# Mutating a minibinder against a Thiomicrorhabdus STAS domain-containing protein

The target was a STAS domain-containing protein from Thiomicrorhabdus.

Target sequence: MADIITLPETLTIHTIGQTFSELQERFESAGDAILIDGTSVETLDTSGLQALIVLINAAQENDKQVSWQQTNELIASSAKKLGLNDALLLA

Starting binder sequence: SEEDEEEEEKLNRLVLIFKATLEEIVKTVYVKRGDIDKYKRLKDELKEIKDYKDIKKLEKVQREADKLMED

Modelled complex:
């Protein structure tokens, strides 16, 4: 059974300290399968994408499978424009 | 306070990690576009970042990457 981790509405440099800590705890507490739910993200900058990459890499290094339950247009277009599709596990 | 110090340590760690991943972003995008001079300039700016107190310097380079997201 996969654990669903829902991203907050805002993933920017101004909120990342608190947001990253909360997400990190959820990723660490999850079982061996993680599904990321990105549907609620309304505000995103480069730091938000960088934080996701860090979280994904850490989970994979701990032998967890990570995939997306759902993204949104903001996440998908931003990842494509920065060349981060592979790092963010997006097609 | 203890919460403020813990948050600062998390920010310091994040800033250093973001410095590294941002250099990779800038390298990937600007080298691919053939703008080696801009890559080198931004890389030099990233070298100035040591902890969360340099967050405005980090934000400056992130805004260049954010412009790529608008395109």
């Amino acid at each position: 059974m996969a654990d669903i981790i829902t991203l907050p509405e805002t993933l920017t440099i101004h909120t990342i300290g608190q947001t990253f800590s909360e997400l990190q705890e959820r990723f660490e507490s999850a079982g061996d399968a993680i599904l990321i739910d990105g549907t609620s993200v309304e505000t995103l900058d480069t730091s938000g994408l960088q934080a996701l990459i860090v979280l994904i890499n850490a989970a994979q290094e701990n032998d967890k499978q990570v995939s997306w339950q759902q993204t949104n247009e903001l996440i998908a277009s931003s990842a494509k424009k920065l060349g981060l599709n592979d790092a963010l596990l997006l097609a | 306070s203890e919460e403020d110090e813990e948050e600062e340590e998390k920010l310091n760690r994040l800033v250093l990690i973001f410095k590294a991943t941002l250099e990779e972003i800038v390298k990937t995008v600007y080298v691919k576009r053939g703008d080696i001079d801009k890559y080198k300039r931004l890389k030099d700016e990233l070298k100035e970042i040591k902890d969360y107190k340099d967050i405005k310097k980090l934000e400056k380079v992130q805004r260049e990457a954010d412009k790529l997201m608008e395109d």

All structures and binding effects described here came from computational prediction, and none was measured.

## Trial 1: p.Leu14Met

The binder mutation p.Leu14Met, in helix 1, was predicted to improve binding and gave the current lead. Methionine lay against target Phe20, as leucine had. Elsewhere, binder Phe18 traded target Ser47 for Val54, binder Leu22 reached target Gln50, and binder Asp66 added a backbone hydrogen bond to target Thr46. The more flexible side chain may have let the helices settle better.

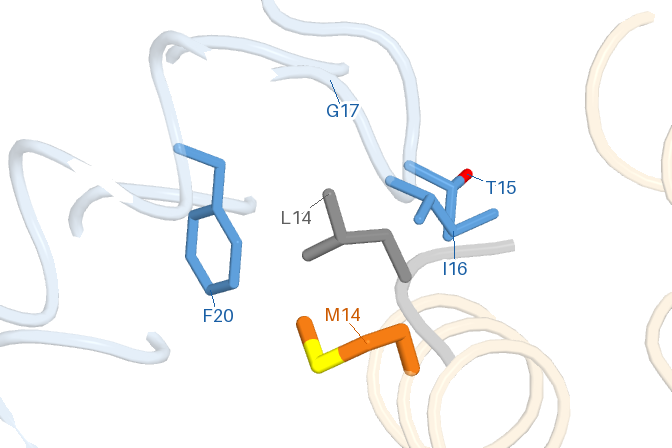
The p.Leu14Met site, with the old side chain in gray, the new one in orange, and target Thr15, Ile16, Gly17 and Phe20 in blue. Throughout, dashed lines are the polar contacts of just the one model drawn; a bond that most other predictions lack is treated as absent in the text.

## Trial 2: p.Glu7Gln, p.Phe18Tyr, p.Ile55Phe and p.Glu59Val

Combining p.Glu7Gln, p.Phe18Tyr, p.Ile55Phe and p.Glu59Val produced a large predicted loss, and the set was dropped. The variant could not be placed reliably on the target. Binder Glu7, Ile55 and Glu59 had made little or no contact, whereas Phe18 had nestled among target Thr15, Gln50, Ala51 and Val54. Burying a hydroxyl there could have been costly, but that mutation was never tested alone.

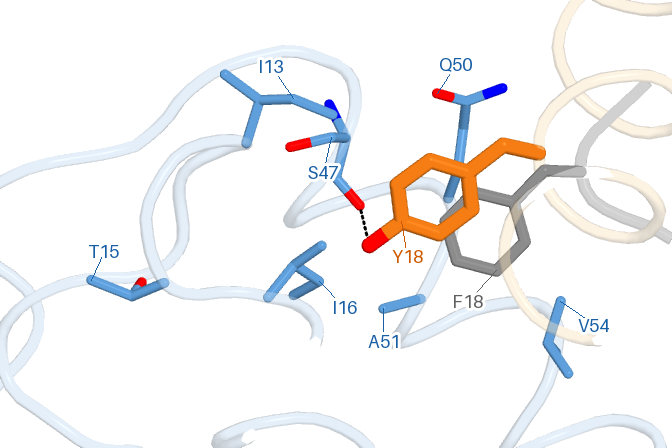
The p.Phe18Tyr site, with target residues including Thr15, Gln50, Ala51 and Val54.

## Trial 3: p.Met69Tyr

With p.Met69Tyr, the binder was predicted to bind far more weakly, so methionine stayed. From helix 3 it had touched target Asp45, Ser78 and Leu82, with a backbone hydrogen bond to Lys81. Tyrosine left no dependable model of the complex, perhaps because a rigid ring could not fit where a slender chain had.

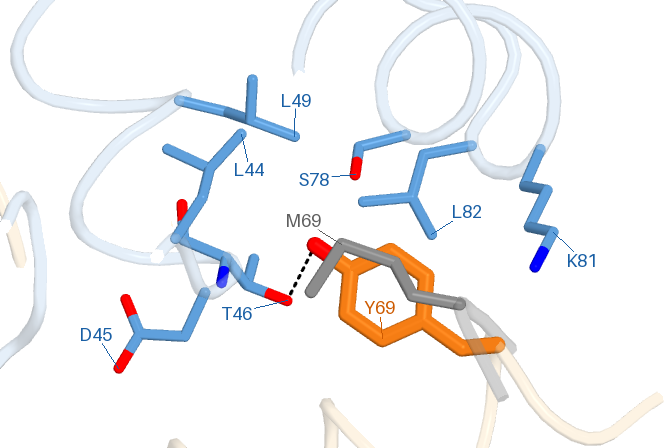
Mutation p.Met69Tyr among target residues including Asp45, Ser78, Lys81 and Leu82.

## Trial 4: p.Thr28Ile

The helix 1 mutation p.Thr28Ile was predicted to be neutral and was not kept. Threonine had rested on target Gly83, while isoleucine met Leu84. Binder Thr21 lost its hydrogen bond to target Gln50 but reached Ile53 and Val54, and binder Ile25 lost target Leu82. The gains and losses apparently balanced.

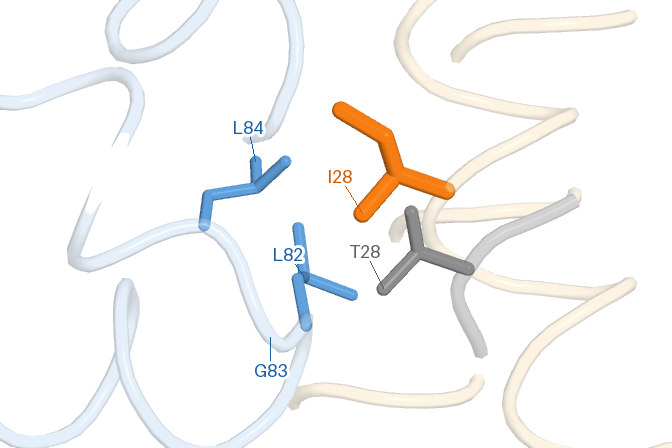
Mutation p.Thr28Ile beside target Leu82, Gly83 and Leu84.

## Trial 5: p.Leu22Phe

Introducing p.Leu22Phe was predicted to impair binding severely, and the current lead stood. The helix 1 leucine had leaned on target Gln50, but with phenylalanine the binding mode became uncertain. There was probably too little room for an aromatic ring.

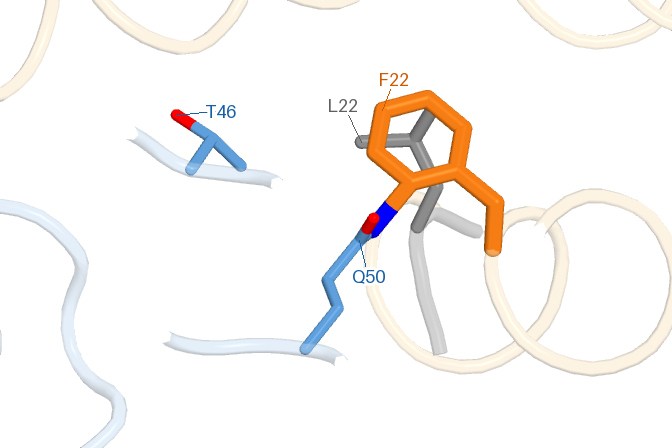
The p.Leu22Phe site with target Thr46 and Gln50.

## Trial 6: p.Phe18Asp, p.Leu22Ile, p.Thr28Leu and p.Leu68Ile

Together, p.Phe18Asp, p.Leu22Ile, p.Thr28Leu and p.Leu68Ile were predicted to be strongly deleterious and were discarded. No trustworthy complex emerged. Binder Leu22, Thr28 and Leu68 had contacted target Gln50, Gly83 and Leu82, respectively. Aspartate was a plausible culprit, since it replaced a large ring with a charge near nonpolar target Ala51 and Val54, but the four effects could not be separated.

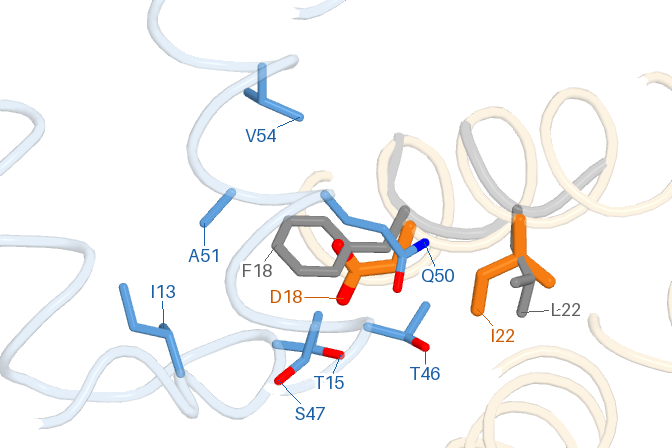
Mutations p.Phe18Asp and p.Leu22Ile overlaid on the earlier design's pose, with target residues including Thr46, Gln50, Ala51 and Val54.

## Trial 7: p.Leu11Ala

Predicted binding was essentially unchanged by p.Leu11Ala, which was not carried forward. Leucine had reached from helix 1 to target Ile16, and alanine made no lasting contact. That hydrophobic interaction seemed to contribute little.

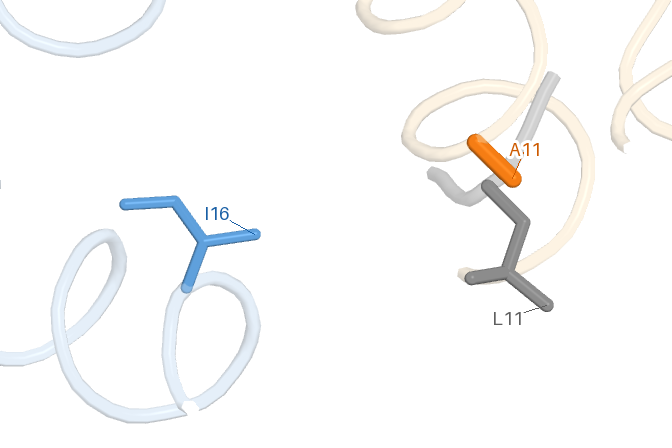
Mutation p.Leu11Ala near target Ile16.

## Trial 8: p.Leu68Phe

The p.Leu68Phe variant was predicted to bind more weakly and was set aside. In helix 3, leucine had sat against target Leu82, whereas phenylalanine only grazed Lys81 and Leu82. Binder Leu22 also lost target Gln50, and binder Asp66 lost its backbone hydrogen bond to target Thr46. The bigger side chain made poorer contact, suggesting a mismatch in shape.

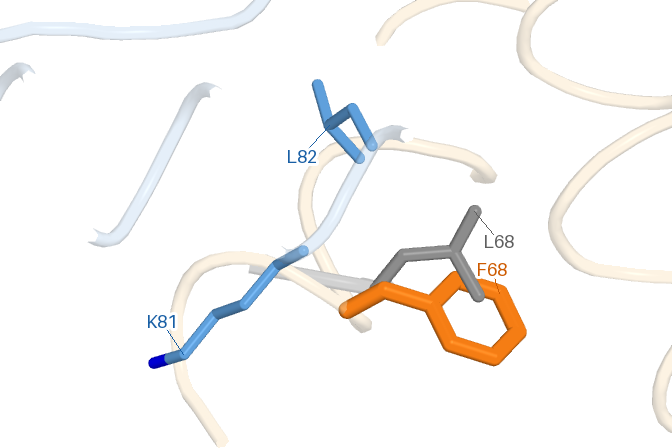
The p.Leu68Phe site with target Lys81 and Leu82.

## Trial 9: p.Gln62Arg

A large predicted loss followed p.Gln62Arg, so glutamine was retained. This helix 3 residue had touched target Ser47 and hydrogen-bonded to Gln50, and the variant had no reliable placement. Arginine is longer and charged, and its side chain cannot accept a hydrogen bond as an amide can. Any of these differences might have mattered.

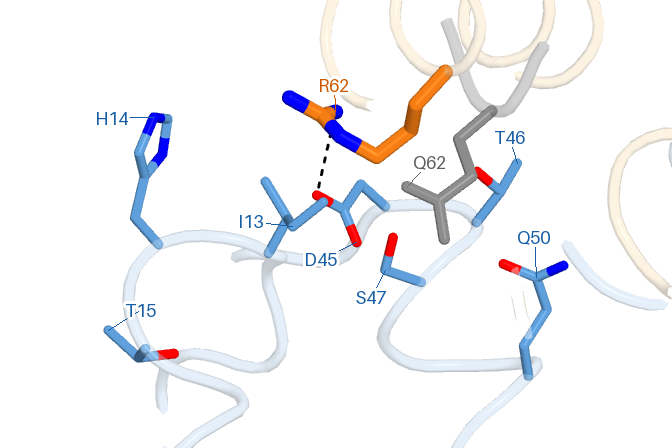
Mutation p.Gln62Arg with target residues including Asp45, Thr46, Ser47 and Gln50.

## Trial 10: p.Ala65Val

With p.Ala65Val, the binder was predicted to bind much more tightly and became the current lead. Alanine in helix 3 had touched only target Thr46, while valine bridged Thr46 and Leu82. Binder Arg33 and Met69 also gained contacts with target Lys81, although a few others went, including that of binder Phe18 with target Val54. Valine's two extra carbons probably filled a gap in the interface.

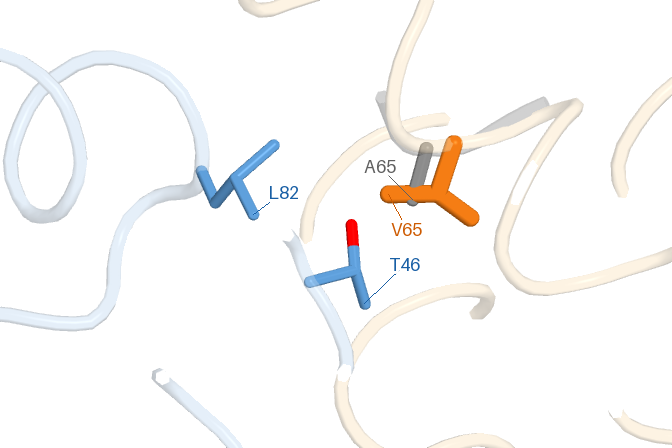
The p.Ala65Val site with target Thr46 and Leu82.

## Trial 11: p.Leu22Tyr

Mutation p.Leu22Tyr was predicted to be highly deleterious and was rejected. Tyrosine kept leucine's contact with target Gln50 and added Thr46. However, binder Gln62 shifted from target Thr46 and Ser47 toward Ile13 and Asp45, and binder Ile25 lost target Leu84. The ring seemed to crowd its neighbors, consistent with the phenylalanine result here.

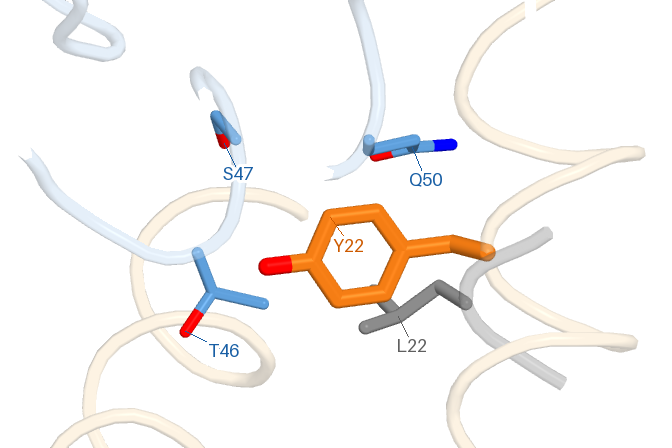
Mutation p.Leu22Tyr beside target Thr46, Ser47 and Gln50.

## Trial 12: p.Leu22Val, p.Arg33Phe, p.Val65Tyr and p.Asp66Glu

The set p.Leu22Val, p.Arg33Phe, p.Val65Tyr and p.Asp66Glu was predicted to impair binding greatly and was not adopted. No convincing bound arrangement was found. Binder Leu22 had touched target Gln50, while binder Arg33 and Asp66 had hydrogen-bonded to target Lys81 and Thr46, respectively. Tyrosine may have overfilled valine's space by target Thr46 and Leu82, though any of the four could have contributed.

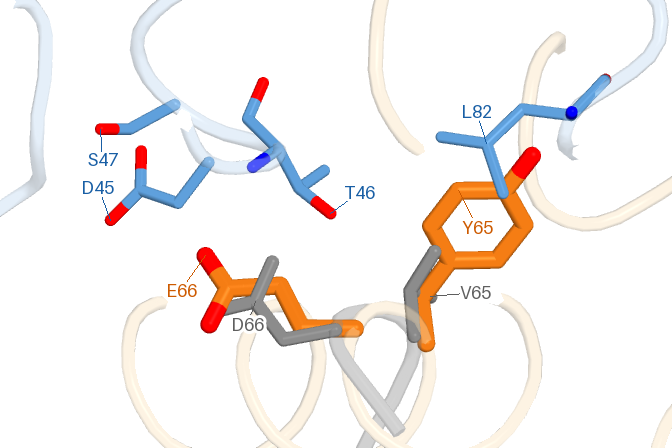
Mutations p.Asp66Glu and p.Val65Tyr overlaid on the earlier design's pose, with target Asp45, Thr46, Ser47 and Leu82.

## Trial 13: p.Met69Ile

The predicted effect of p.Met69Ile was neutral, leaving the current lead in place. Isoleucine preserved the contacts with target Asp45, Ser78 and Leu82 and the backbone hydrogen bond to Lys81, but no longer rested against Leu49 or Lys81. Binder Arg33 also lost its hydrogen bond. The site appeared to accept another aliphatic residue much more readily than tyrosine.

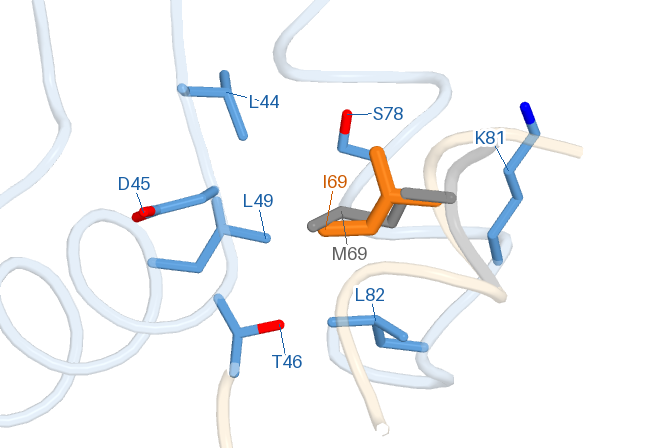
The p.Met69Ile site, with target residues including Asp45, Leu49, Ser78, Lys81 and Leu82.

## Trial 14: p.Thr21Ser, p.Glu59Ile, p.Arg63Lys and p.Val65Ala

A variant carrying p.Thr21Ser, p.Glu59Ile, p.Arg63Lys and p.Val65Ala was predicted to bind far more weakly and was dropped. Its position on the target was uncertain. Binder Thr21 had hydrogen-bonded to target Gln50, and binder Glu59 and, marginally, Arg63 had touched target Ile13. Undoing the favorable valine probably explained part of the loss, with the other mutations' shares unknown.

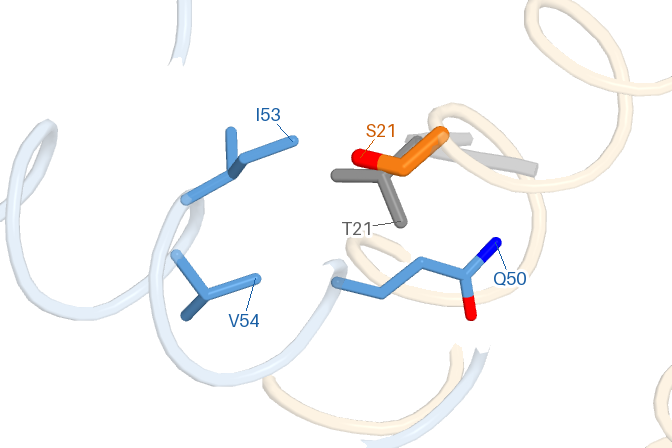
Mutation p.Thr21Ser near target Gln50, Ile53 and Val54.

## Trial 15: p.Leu68Ser

Mutation p.Leu68Ser brought a large predicted loss and was not kept. Serine gave up leucine's contact with target Leu82 and found no stable replacement. Binder Thr21 also lost its hydrogen bond to target Gln50, but that had been tolerated in trial 4, so the missing hydrophobic cover seemed the likelier cause.

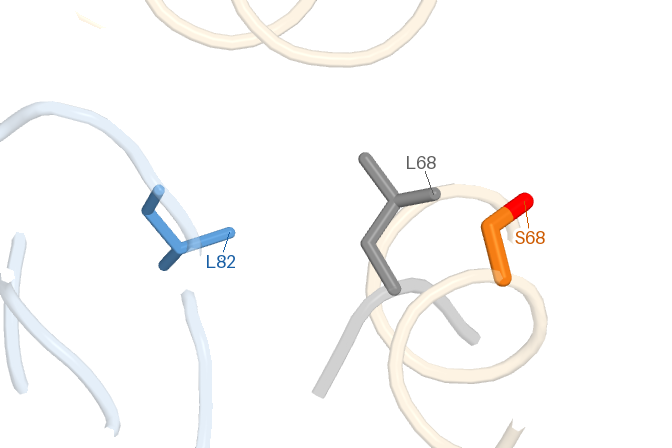
The p.Leu68Ser site with target Leu82.

## Trial 16: p.Val65Leu

Binding was predicted to be greatly impaired by p.Val65Leu, so valine remained. Leucine still touched target Thr46 but missed Leu82, and the hydrogen bond from binder Thr21 to target Gln50 disappeared. With alanine apparently too small and leucine too long, the site seemed to suit valine's compact, branched shape.

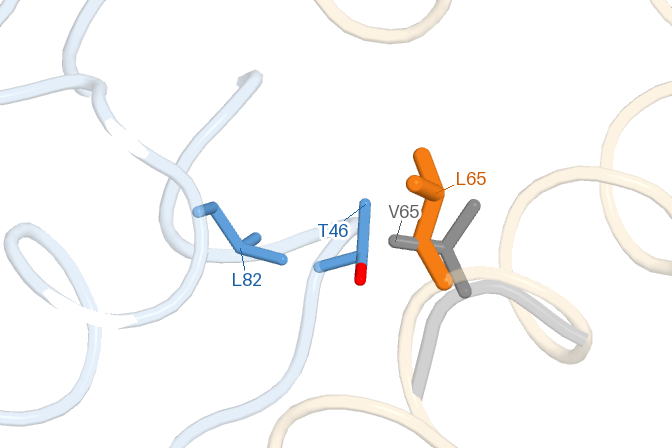
Mutation p.Val65Leu beside target Thr46 and Leu82.

## Trial 17: p.Thr21Ala, p.Val29Ala, p.Leu68Ile and p.Asp71Glu

The combination of p.Thr21Ala, p.Val29Ala, p.Leu68Ile and p.Asp71Glu gave a large predicted gain, and all four entered the current lead. In helix 1, Ala21 replaced threonine's hydrogen bond to target Gln50 with close contacts to Gln50 and Ile53. Binder Ala29 still touched target Leu82 and added a hydrogen bond between their backbones. Binder Ile68 kept target Leu82 and added Lys81, while the binder's terminal Glu71 only brushed that lysine, as aspartate had.

Binder Ile25 also reached target Leu49 and Ile53, and binder Thr28 hydrogen-bonded to the backbone of target Leu82, although binder Arg33, Glu59 and Gln62 each gave up some contact. The smaller side chains may have let helix 1 approach more closely, but no single mutation could be credited.

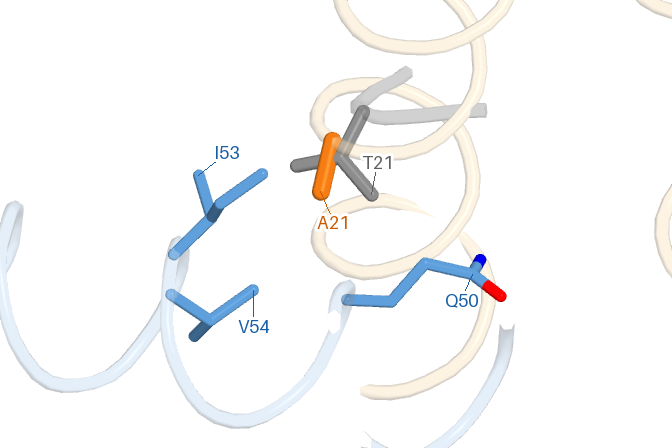
The p.Thr21Ala site with target Gln50, Ile53 and Val54.

## Trial 18: p.Met69Ile

Repeated on the current lead, p.Met69Ile was again predicted to be neutral and was not retained. Isoleucine lost target Leu44 and Leu49 but kept Asp45, Leu82 and the backbone hydrogen bond to Lys81. Binder Asp66 regained a backbone hydrogen bond to target Thr46. Methionine's longer reach seemed dispensable.

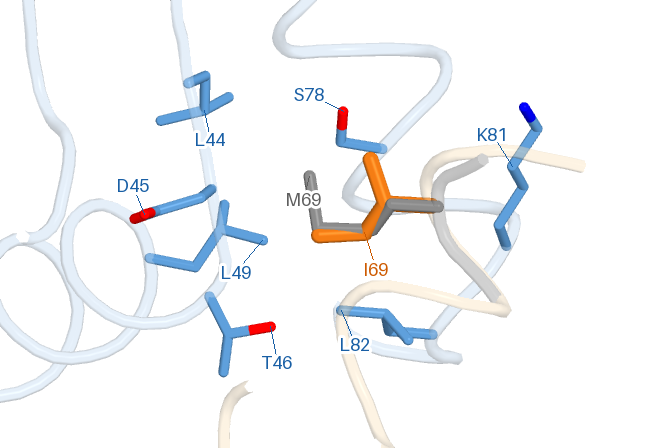
Mutation p.Met69Ile among target residues including Leu44, Asp45, Leu49, Lys81 and Leu82.

## The final design

The best design came from trial 17 and carried p.Leu14Met, p.Thr21Ala, p.Val29Ala, p.Ala65Val, p.Leu68Ile and p.Asp71Glu. It was predicted to bind much more tightly than the starting binder, with a confidently modelled interface.

Final binder sequence: SEEDEEEEEKLNRMVLIFKAALEEIVKTAYVKRGDIDKYKRLKDELKEIKDYKDIKKLEKVQREVDKIMEE

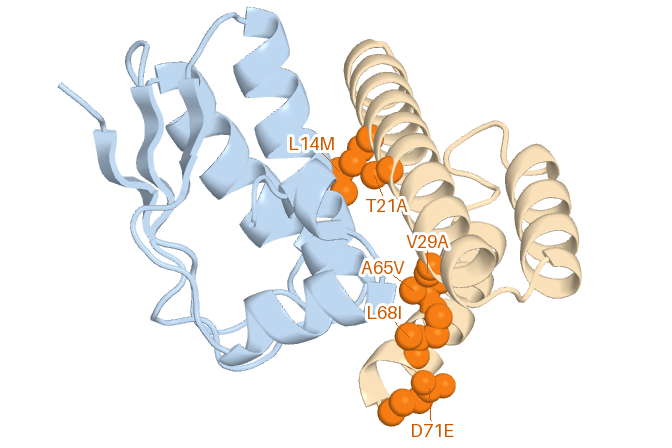
The whole final complex, with the target in pale blue, the binder in pale orange, and side chains that differ from the start as orange spheres.

## What the predictions favored against this target

The predictions favored closely fitted, mostly nonpolar side chains on binder helices 1 and 3, gathered around target Thr46, Gln50 and Leu82. On helix 3, the clearest preference was valine at position 65, bridging target Thr46 and Leu82. Binder position 68 suited leucine or isoleucine, and 69 suited methionine or isoleucine. Binder Gln62 and Asp66 supplied hydrogen bonds to target Gln50 and Thr46, respectively, though Asp66 was never varied alone.

On helix 1, methionine was preferred to leucine at position 14, against target Phe20. Binder Phe18, Leu22 and Ile25 surrounded target Gln50, although the case for Phe18 rested on contacts and combined mutations, and that for Ile25 on contacts alone. Alanines at binder positions 21 and 29 were favored as part of a group.

The predictions argued against the aromatic rings tried at binder positions 22, 68 and 69, arginine at 62, leucine at 65 and serine at 68. Overall, they favored matching each side chain to the available space, since extra hydrophobic bulk often did harm.